Biochemist: A tryptophan sits among the helices of this site, on an ABM domain-containing protein from Acidothermus. The binder is a 90-residue minibinder.

The target sequence is: MWEARIHRGQLDEFCVWVRDAAWPQYRAAPGFCGGELYRSDEQSRAVVVSRWTDADALADGNNWFDLGAERFCAGDAKAWEFTVVPVE

The starting binder is: MSDREAEAIILKVVGPKNLSADAIRAAIEALREEIEIVPEKEREVYRALLRSFEDALRAFERNPADSERIKEELRASIRAFINVREALRQ

The predicted pose of the binder on its target:
């Protein structure tokens, strides 16, 4: 999971960049299992969730995202790794 | 090719742990295409990045063991490119 505050007025542009620049790379990356982009207009924040088959796939497939997203971030981005816990 | 598609190809070069000559070549081709269609004020910054990728390919083919240094230099070049391009568009 990746989260950041986005420069005021750039939230739409960031979401377009994720959709058009980042997501094609995710779809082509070995071990990518899907993901989502979330936004909060009130907070000018975005969250990107990406799911991967294992930690190595994540490390190889996602280590460019911070470089590409950097210009949009109004502060330090945060990233965490989680393990899926089934609820059904 | 869209500007965002070209950026994705460029960023893909420095994503994997190991460099790929094929990925560097794809970025070179994407940069050559973009130079032909971007506004004149942006061409110089695209040409500068193209030179960095051409140098990286040559260095990597000469000595693949330099992969981490080359990758670090490409990341710095990509960051500088993005910053200048965005400033020109403002």
């Amino acid at each position: 999971m990746w989260e950041a505050r986005i420069h005021r007025g750039q939230l739409d542009e960031f979401c377009v960049w994720v959709r058009d620049a980042a997501w094609p790379q995710y779809r082509a990356a070995p071990g990518f299992c899907g993901g989502e982009l979330y936004r909060s207009d009130e907070q000018s924040r975005a969250v990107v969730v990406s799911r991967w088959t294992d930690a190595d796939a994540l490390a190889d497939g996602n280590n460019w995202f911070d470089l590409g997203a950097e210009r949009f971030c109004a502060g330090d981005a945060k990233a965490w790794e989680f393990t899926v816990v089934p609820v059904e | 090719m869209s500007d965002r598609e070209a950026e994705a190809i460029i960023l893909k070069v420095v994503g994997p742990k190991n460099l790929s000559a094929d990925a560097i070549r794809a970025a070179i081709e994407a940069l050559r295409e973009e130079i032909e269609i971007v506004p004149e004020k942006e061409r110089e910054v695209y040409r500068a990045l193209l030179r960095s990728f051409e140098d990286a390919l040559r260095a990597f083919e000469r000595n693949p063991a330099d992969s981490e240094r080359i990758k670090e230099e490409l990341r710095a070049s990509i960051r500088a490119f993005i910053n200048v391009r965005e400033a020109l568009r403002q």

Structural biologist: Every structure and binding outcome here is computed, and none has been checked by experiment. That tryptophan is the target's W17. Binder helix 1 lies against it and reaches target Q25 and W64, while binder helix 4 meets target L67, E70 and R71. Each edit is made to the binder's running best, initially the starting design.

Biochemist: Binder A8, in helix 1, rests against target A21 and Q25, with a backbone hydrogen bond to Q25. A8L: keep or toss?

Structural biologist: Toss; predicted binding worsens. The variant has no reliable placement on the target. Leucine probably needs more room than this close approach allows.

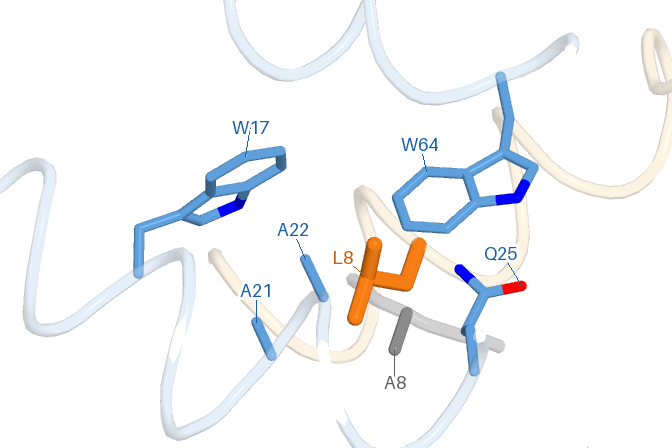
A8L is shown with the old side chain gray, the new one orange, and target W17, A21, A22, Q25 and W64 blue. In every panel, a dashed line is a polar contact in that particular model; only those that persist from model to model count as bonds in the text.

Biochemist: Binder R43, in helix 3, makes no lasting contact with the target. How does R43K change predicted affinity?

Structural biologist: It holds about steady, and R43 stays. Lysine also stays clear of the target and preserves the charge.

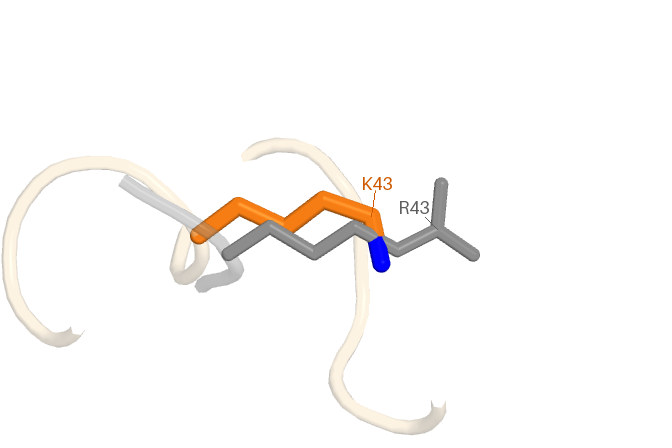
R43K is shown with no target residue near enough to draw.

Biochemist: Binder R79, in helix 4, touches target L67 and forms a salt bridge with E70. Which binds more tightly, R79L or the running best?

Structural biologist: The running best, by prediction. The variant finds no convincing bound arrangement. Leucine might suit target L67, but it offers the E70 carboxylate no polar partner.

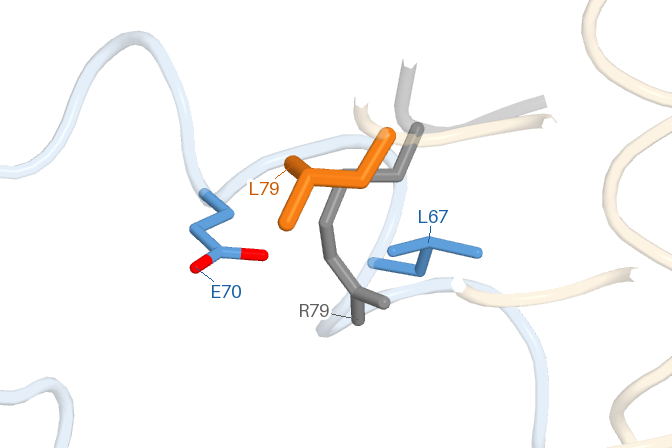
R79L appears beside target L67 and E70.

Biochemist: Binder D55, in helix 3, has no steady partner on the target. Up, down or flat after D55E?

Structural biologist: Predicted binding is flat, so D55 stays. The longer acid still doesn't engage the target.

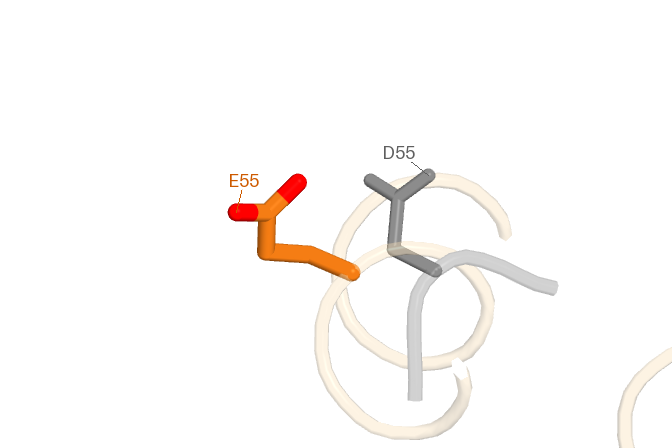
D55E is shown with no target residue within drawing distance.

Biochemist: Binder K12, in helix 1, leans on target Q25. Does K12E bind more tightly or more loosely?

Structural biologist: More loosely, as modelled, and its position on the target becomes uncertain. Glutamate may offer too little nonpolar surface to lay against Q25, or its negative charge may be unwelcome.

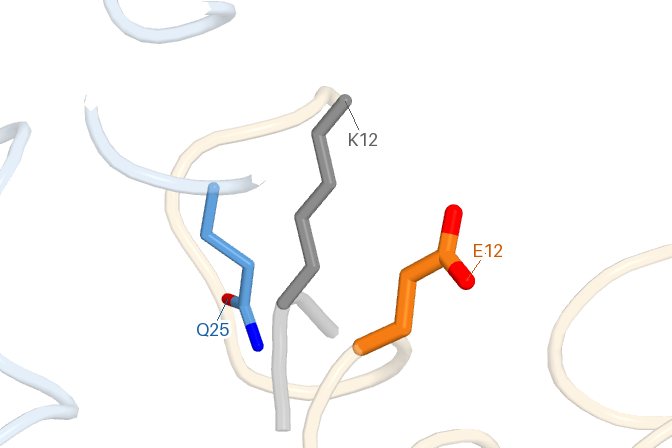
K12E appears beside target Q25.

Biochemist: Back to binder R79, with its contact to target L67 and salt bridge to E70. Keep or toss R79Q?

Structural biologist: Toss; computed binding worsens, with no dependable docking. Glutamine is polar but shorter and neutral, which suggests that polarity alone is insufficient here.

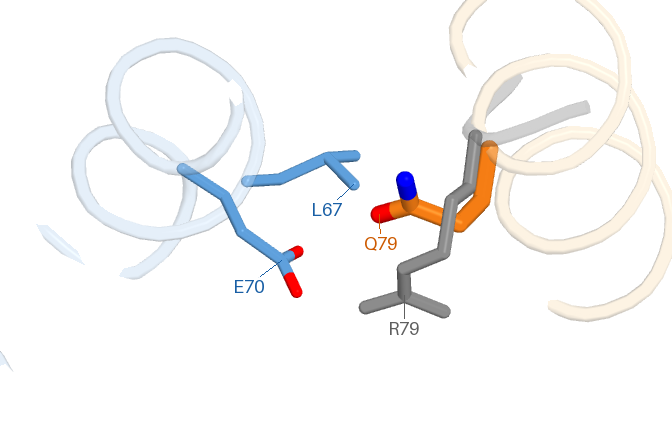
R79Q is drawn with target L67 and E70.

Biochemist: Binder R4, in helix 1, lies against target V16 and forms a salt bridge with D20. What does R4Y do to predicted affinity?

Structural biologist: It rises, and this variant becomes the running best. The tyrosine rests on target E13, V16 and W17 and hydrogen-bonds to E13, while binder A8 stops packing against target Q25. Covering that largely nonpolar patch while making a hydrogen bond seems worth more than the old salt bridge.

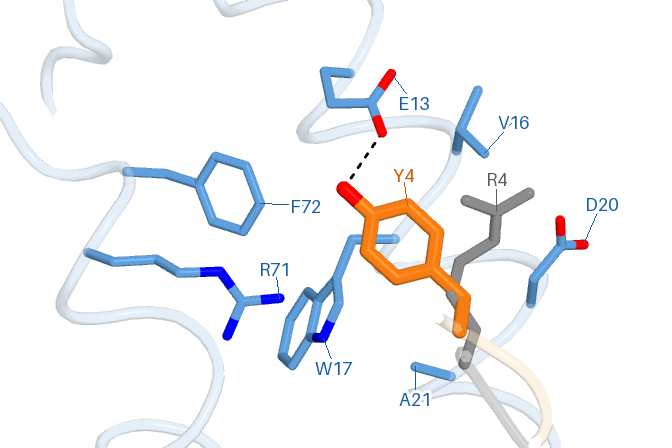
R4Y is shown among target E13, V16, W17, D20, A21, R71 and F72.

Biochemist: Binder E86, in helix 4, lies against target R71 in a salt bridge. Which binds more tightly, E86T or the running best?

Structural biologist: Neither; the predictions look equivalent, and E86 stays. Threonine only grazes R71, so this salt bridge appears dispensable.

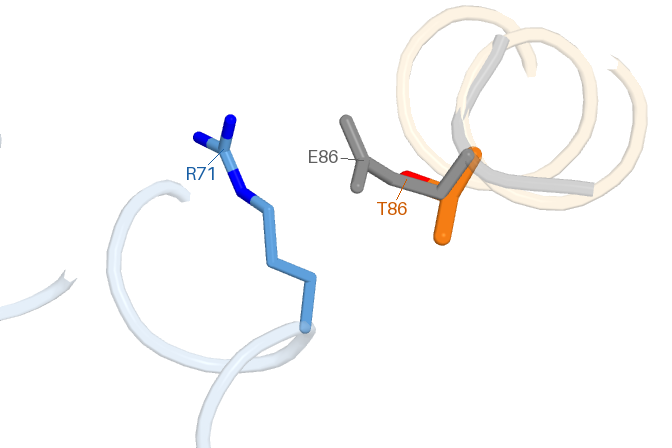
E86T appears beside target R71.

Biochemist: Binder A8 now touches target A21 and retains its backbone hydrogen bond to Q25. Up, down or flat after A8K?

Structural biologist: Down, in the prediction, with no well-defined complex. Lysine and leucine differ chemically but both outsize alanine, pointing to crowding.

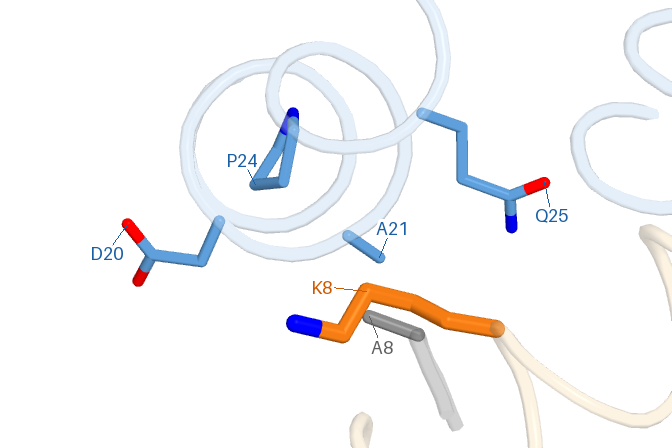
A8K is drawn with target D20, A21, P24 and Q25.

Biochemist: Binder E7, in helix 1, hydrogen-bonds to target W17 and forms a salt bridge with R71. Is E7T tighter or looser?

Structural biologist: It is predicted to be far looser, and no trustworthy arrangement emerges. A carboxylate can accept a hydrogen bond from the indole NH while pairing with arginine. Threonine, short and neutral, probably cannot do both jobs.

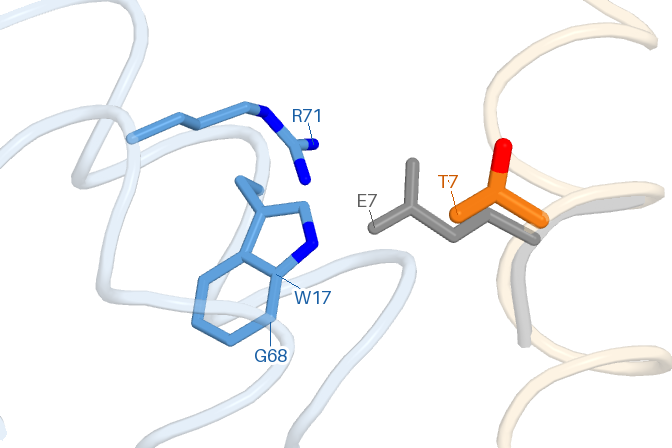
E7T is overlaid on the earlier design's pose, with target W17, G68 and R71.

Biochemist: Binder R79 still touches target L67 and pairs with E70. R79H: keep or toss?

Structural biologist: Toss; modelled binding worsens. Histidine retains the L67 contact and hydrogen-bonds to E70, and binder L11 gains a backbone hydrogen bond to target Q25. Taken with leucine and glutamine, this suggests that arginine's reach and full positive charge matter.

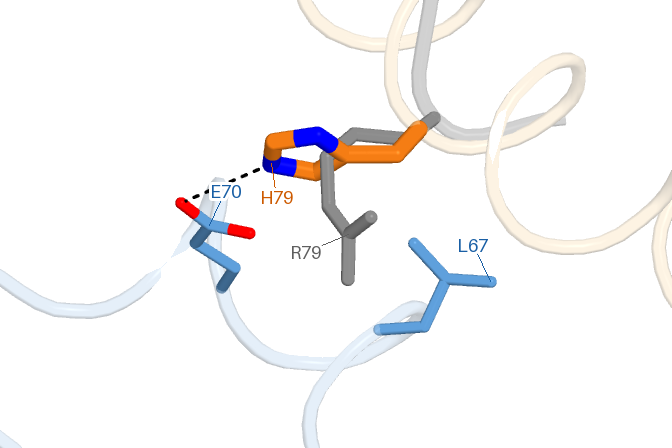
R79H is shown next to target L67 and E70.

Biochemist: Binder E86 has that packing and salt bridge with target R71. How does predicted affinity respond to E86D?

Structural biologist: It falls. Aspartate preserves the salt bridge but loses the packing, and binder R75 comes away from target L67. Since threonine is tolerated, perhaps holding the bridge with a shorter acid shifts helix 4 unfavorably, though the contacts don't settle it.

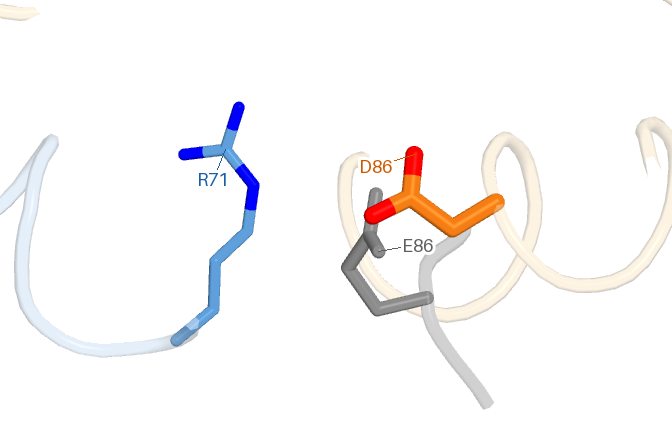
E86D is drawn with target R71.

Biochemist: Binder Y4 covers target E13, V16 and W17, hydrogen-bonding to E13. Which binds more tightly, Y4K or the running best?

Structural biologist: The running best, by a wide predicted margin. The variant cannot be placed with confidence. Like the original arginine, lysine is flexible and cationic, and this patch seems to prefer tyrosine's ring and hydroxyl.

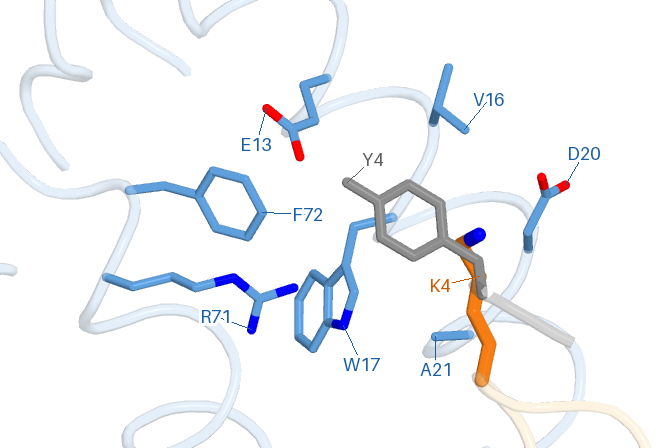
Y4K appears among target E13, V16, W17, D20, A21, R71 and F72.

Biochemist: Take the same tyrosine, with the same contacts. Up, down or flat after Y4F?

Structural biologist: Predicted binding goes down. Phenylalanine lies on target V16, W17, D20 and A21, without the E13 hydrogen bond. Binder A8 trades its target A21 contact and Q25 hydrogen bond for packing against Q25, and binder E86 comes near the like-charged target E13. The hydroxyl probably helps position the ring.

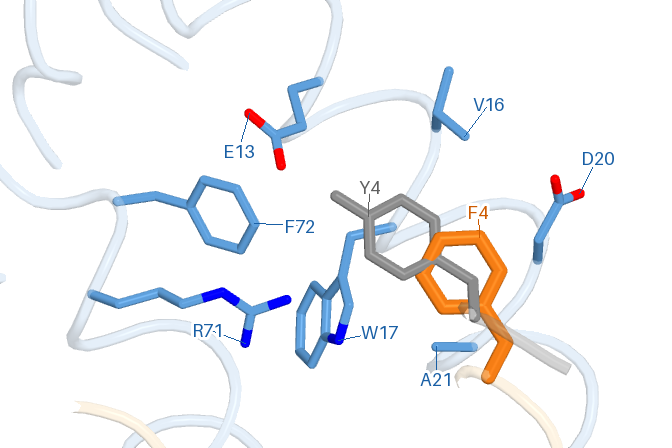
Y4F is drawn among target E13, V16, W17, D20, A21, R71 and F72.

Biochemist: Binder E7 links target W17 and R71. Does E7M bind more tightly or more loosely?

Structural biologist: Much more loosely, by prediction, with no credible bound position. Methionine has the length threonine lacks, so the missing carboxylate is the likely problem in both.

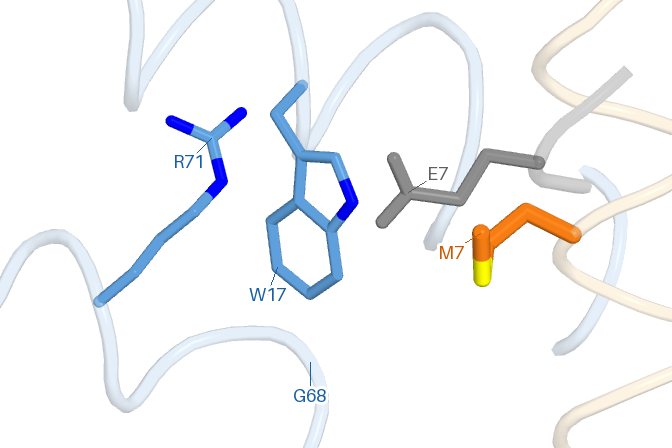
E7M is shown with target W17, G68 and R71.

Biochemist: Binder K12 still leans on target Q25. Keep or toss K12F?

Structural biologist: Keep; predicted binding improves greatly, and K12F joins R4Y in the running best. Phenylalanine also lies on Q25. Binder L11 gains contact with target W64, binder K17 makes a backbone hydrogen bond to target D60, and binder A8 swaps its hydrogen bond to Q25 for packing. A flat, neutral ring may cover the glutamine better than lysine or glutamate does, helping neighboring residues settle.

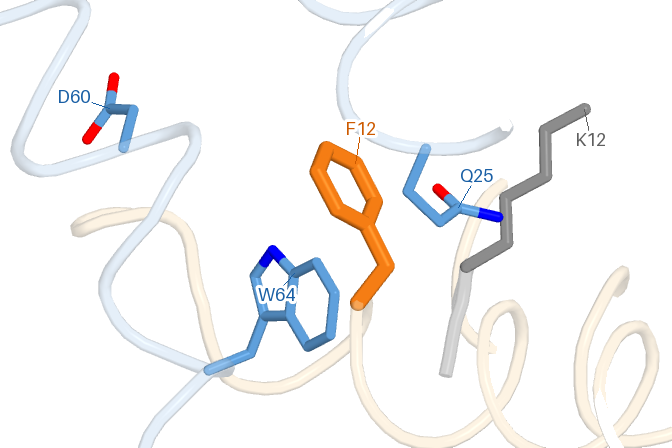
K12F appears with target Q25, D60 and W64.

Biochemist: Binder A8 now sits against both target A21 and Q25. What happens to predicted affinity with A8G?

Structural biologist: It rises sharply, and A8G is carried forward. Glycine only brushes those residues. Binder R75 gains a hydrogen bond to the backbone of target N63, while binder Y4 loses a contact with target A21. Glycine usually costs helix stability, but removing the methyl may let this helix seat better, consistent with the losses for leucine and lysine.

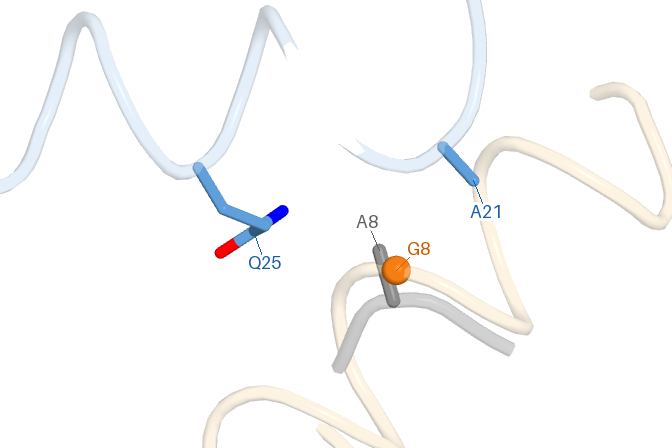
A8G is shown beside target A21 and Q25.

Biochemist: Binder P16, in the loop after helix 1, touches target D60. Which binds more tightly, P16R or the running best?

Structural biologist: The running best is predicted to bind far more tightly. Arginine maintains the contact and adds a salt bridge to D60, so the contacts don't explain the loss. Proline's rigidity may hold the loop in a useful shape.

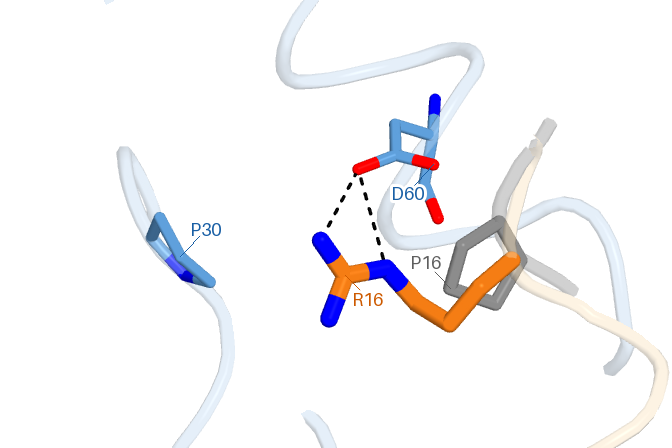
P16R is drawn with target P30 and D60.

Biochemist: Binder R75, in helix 4, hydrogen-bonds to the backbone of target N63. Up, down or flat after R75I?

Structural biologist: Flat, as computed, so R75 stays. Isoleucine rests on target L67, and binder Y4 regains contact with target A21. The added packing may offset the lost hydrogen bond.

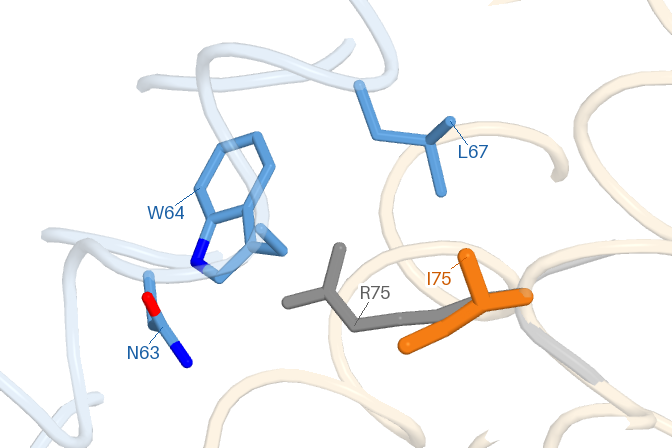
R75I appears with target N63, W64 and L67.

Biochemist: Which design comes out best overall?

Structural biologist: The one carrying R4Y, A8G and K12F. Its interface is confidently modelled, and its predicted binding is far better than the starting design's.

Its sequence is: MSDYEAEGIILFVVGPKNLSADAIRAAIEALREEIEIVPEKEREVYRALLRSFEDALRAFERNPADSERIKEELRASIRAFINVREALRQ

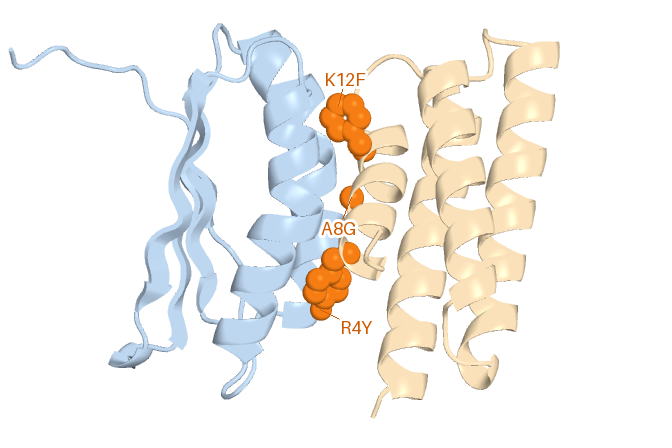
The whole final complex shows the target in pale blue and the binder in pale orange, with side chains that differ from the start as orange spheres.

Biochemist: What does this target want from a binder?

Structural biologist: On binder helix 1, the predictions favor glutamate at 7 to link target W17 and R71, and tyrosine at 4 to cover target V16 and W17 while hydrogen-bonding to E13. They favor glycine at 8, where the helices approach closely, and phenylalanine at 12 against target Q25. Beyond that helix, they prefer proline to arginine at 16, and arginine at 79 to pair with target E70.

Binder L11 and I78 supply nonpolar contact around target L67, and binder I82 meets target R71, though no variant tests them. Position 75 tolerates isoleucine, 86 tolerates threonine but not aspartate, and the conservative edits on helix 3 make little difference.

The predictions argue against bulk at 8, losing the carboxylate at 7 or the hydroxyl at 4, an acid at 12, and shorter, uncharged side chains at 79. They also give little reason to chase salt bridges for their own sake: modelled binding improves when one is given up at 4 and falls steeply when one is added at 16.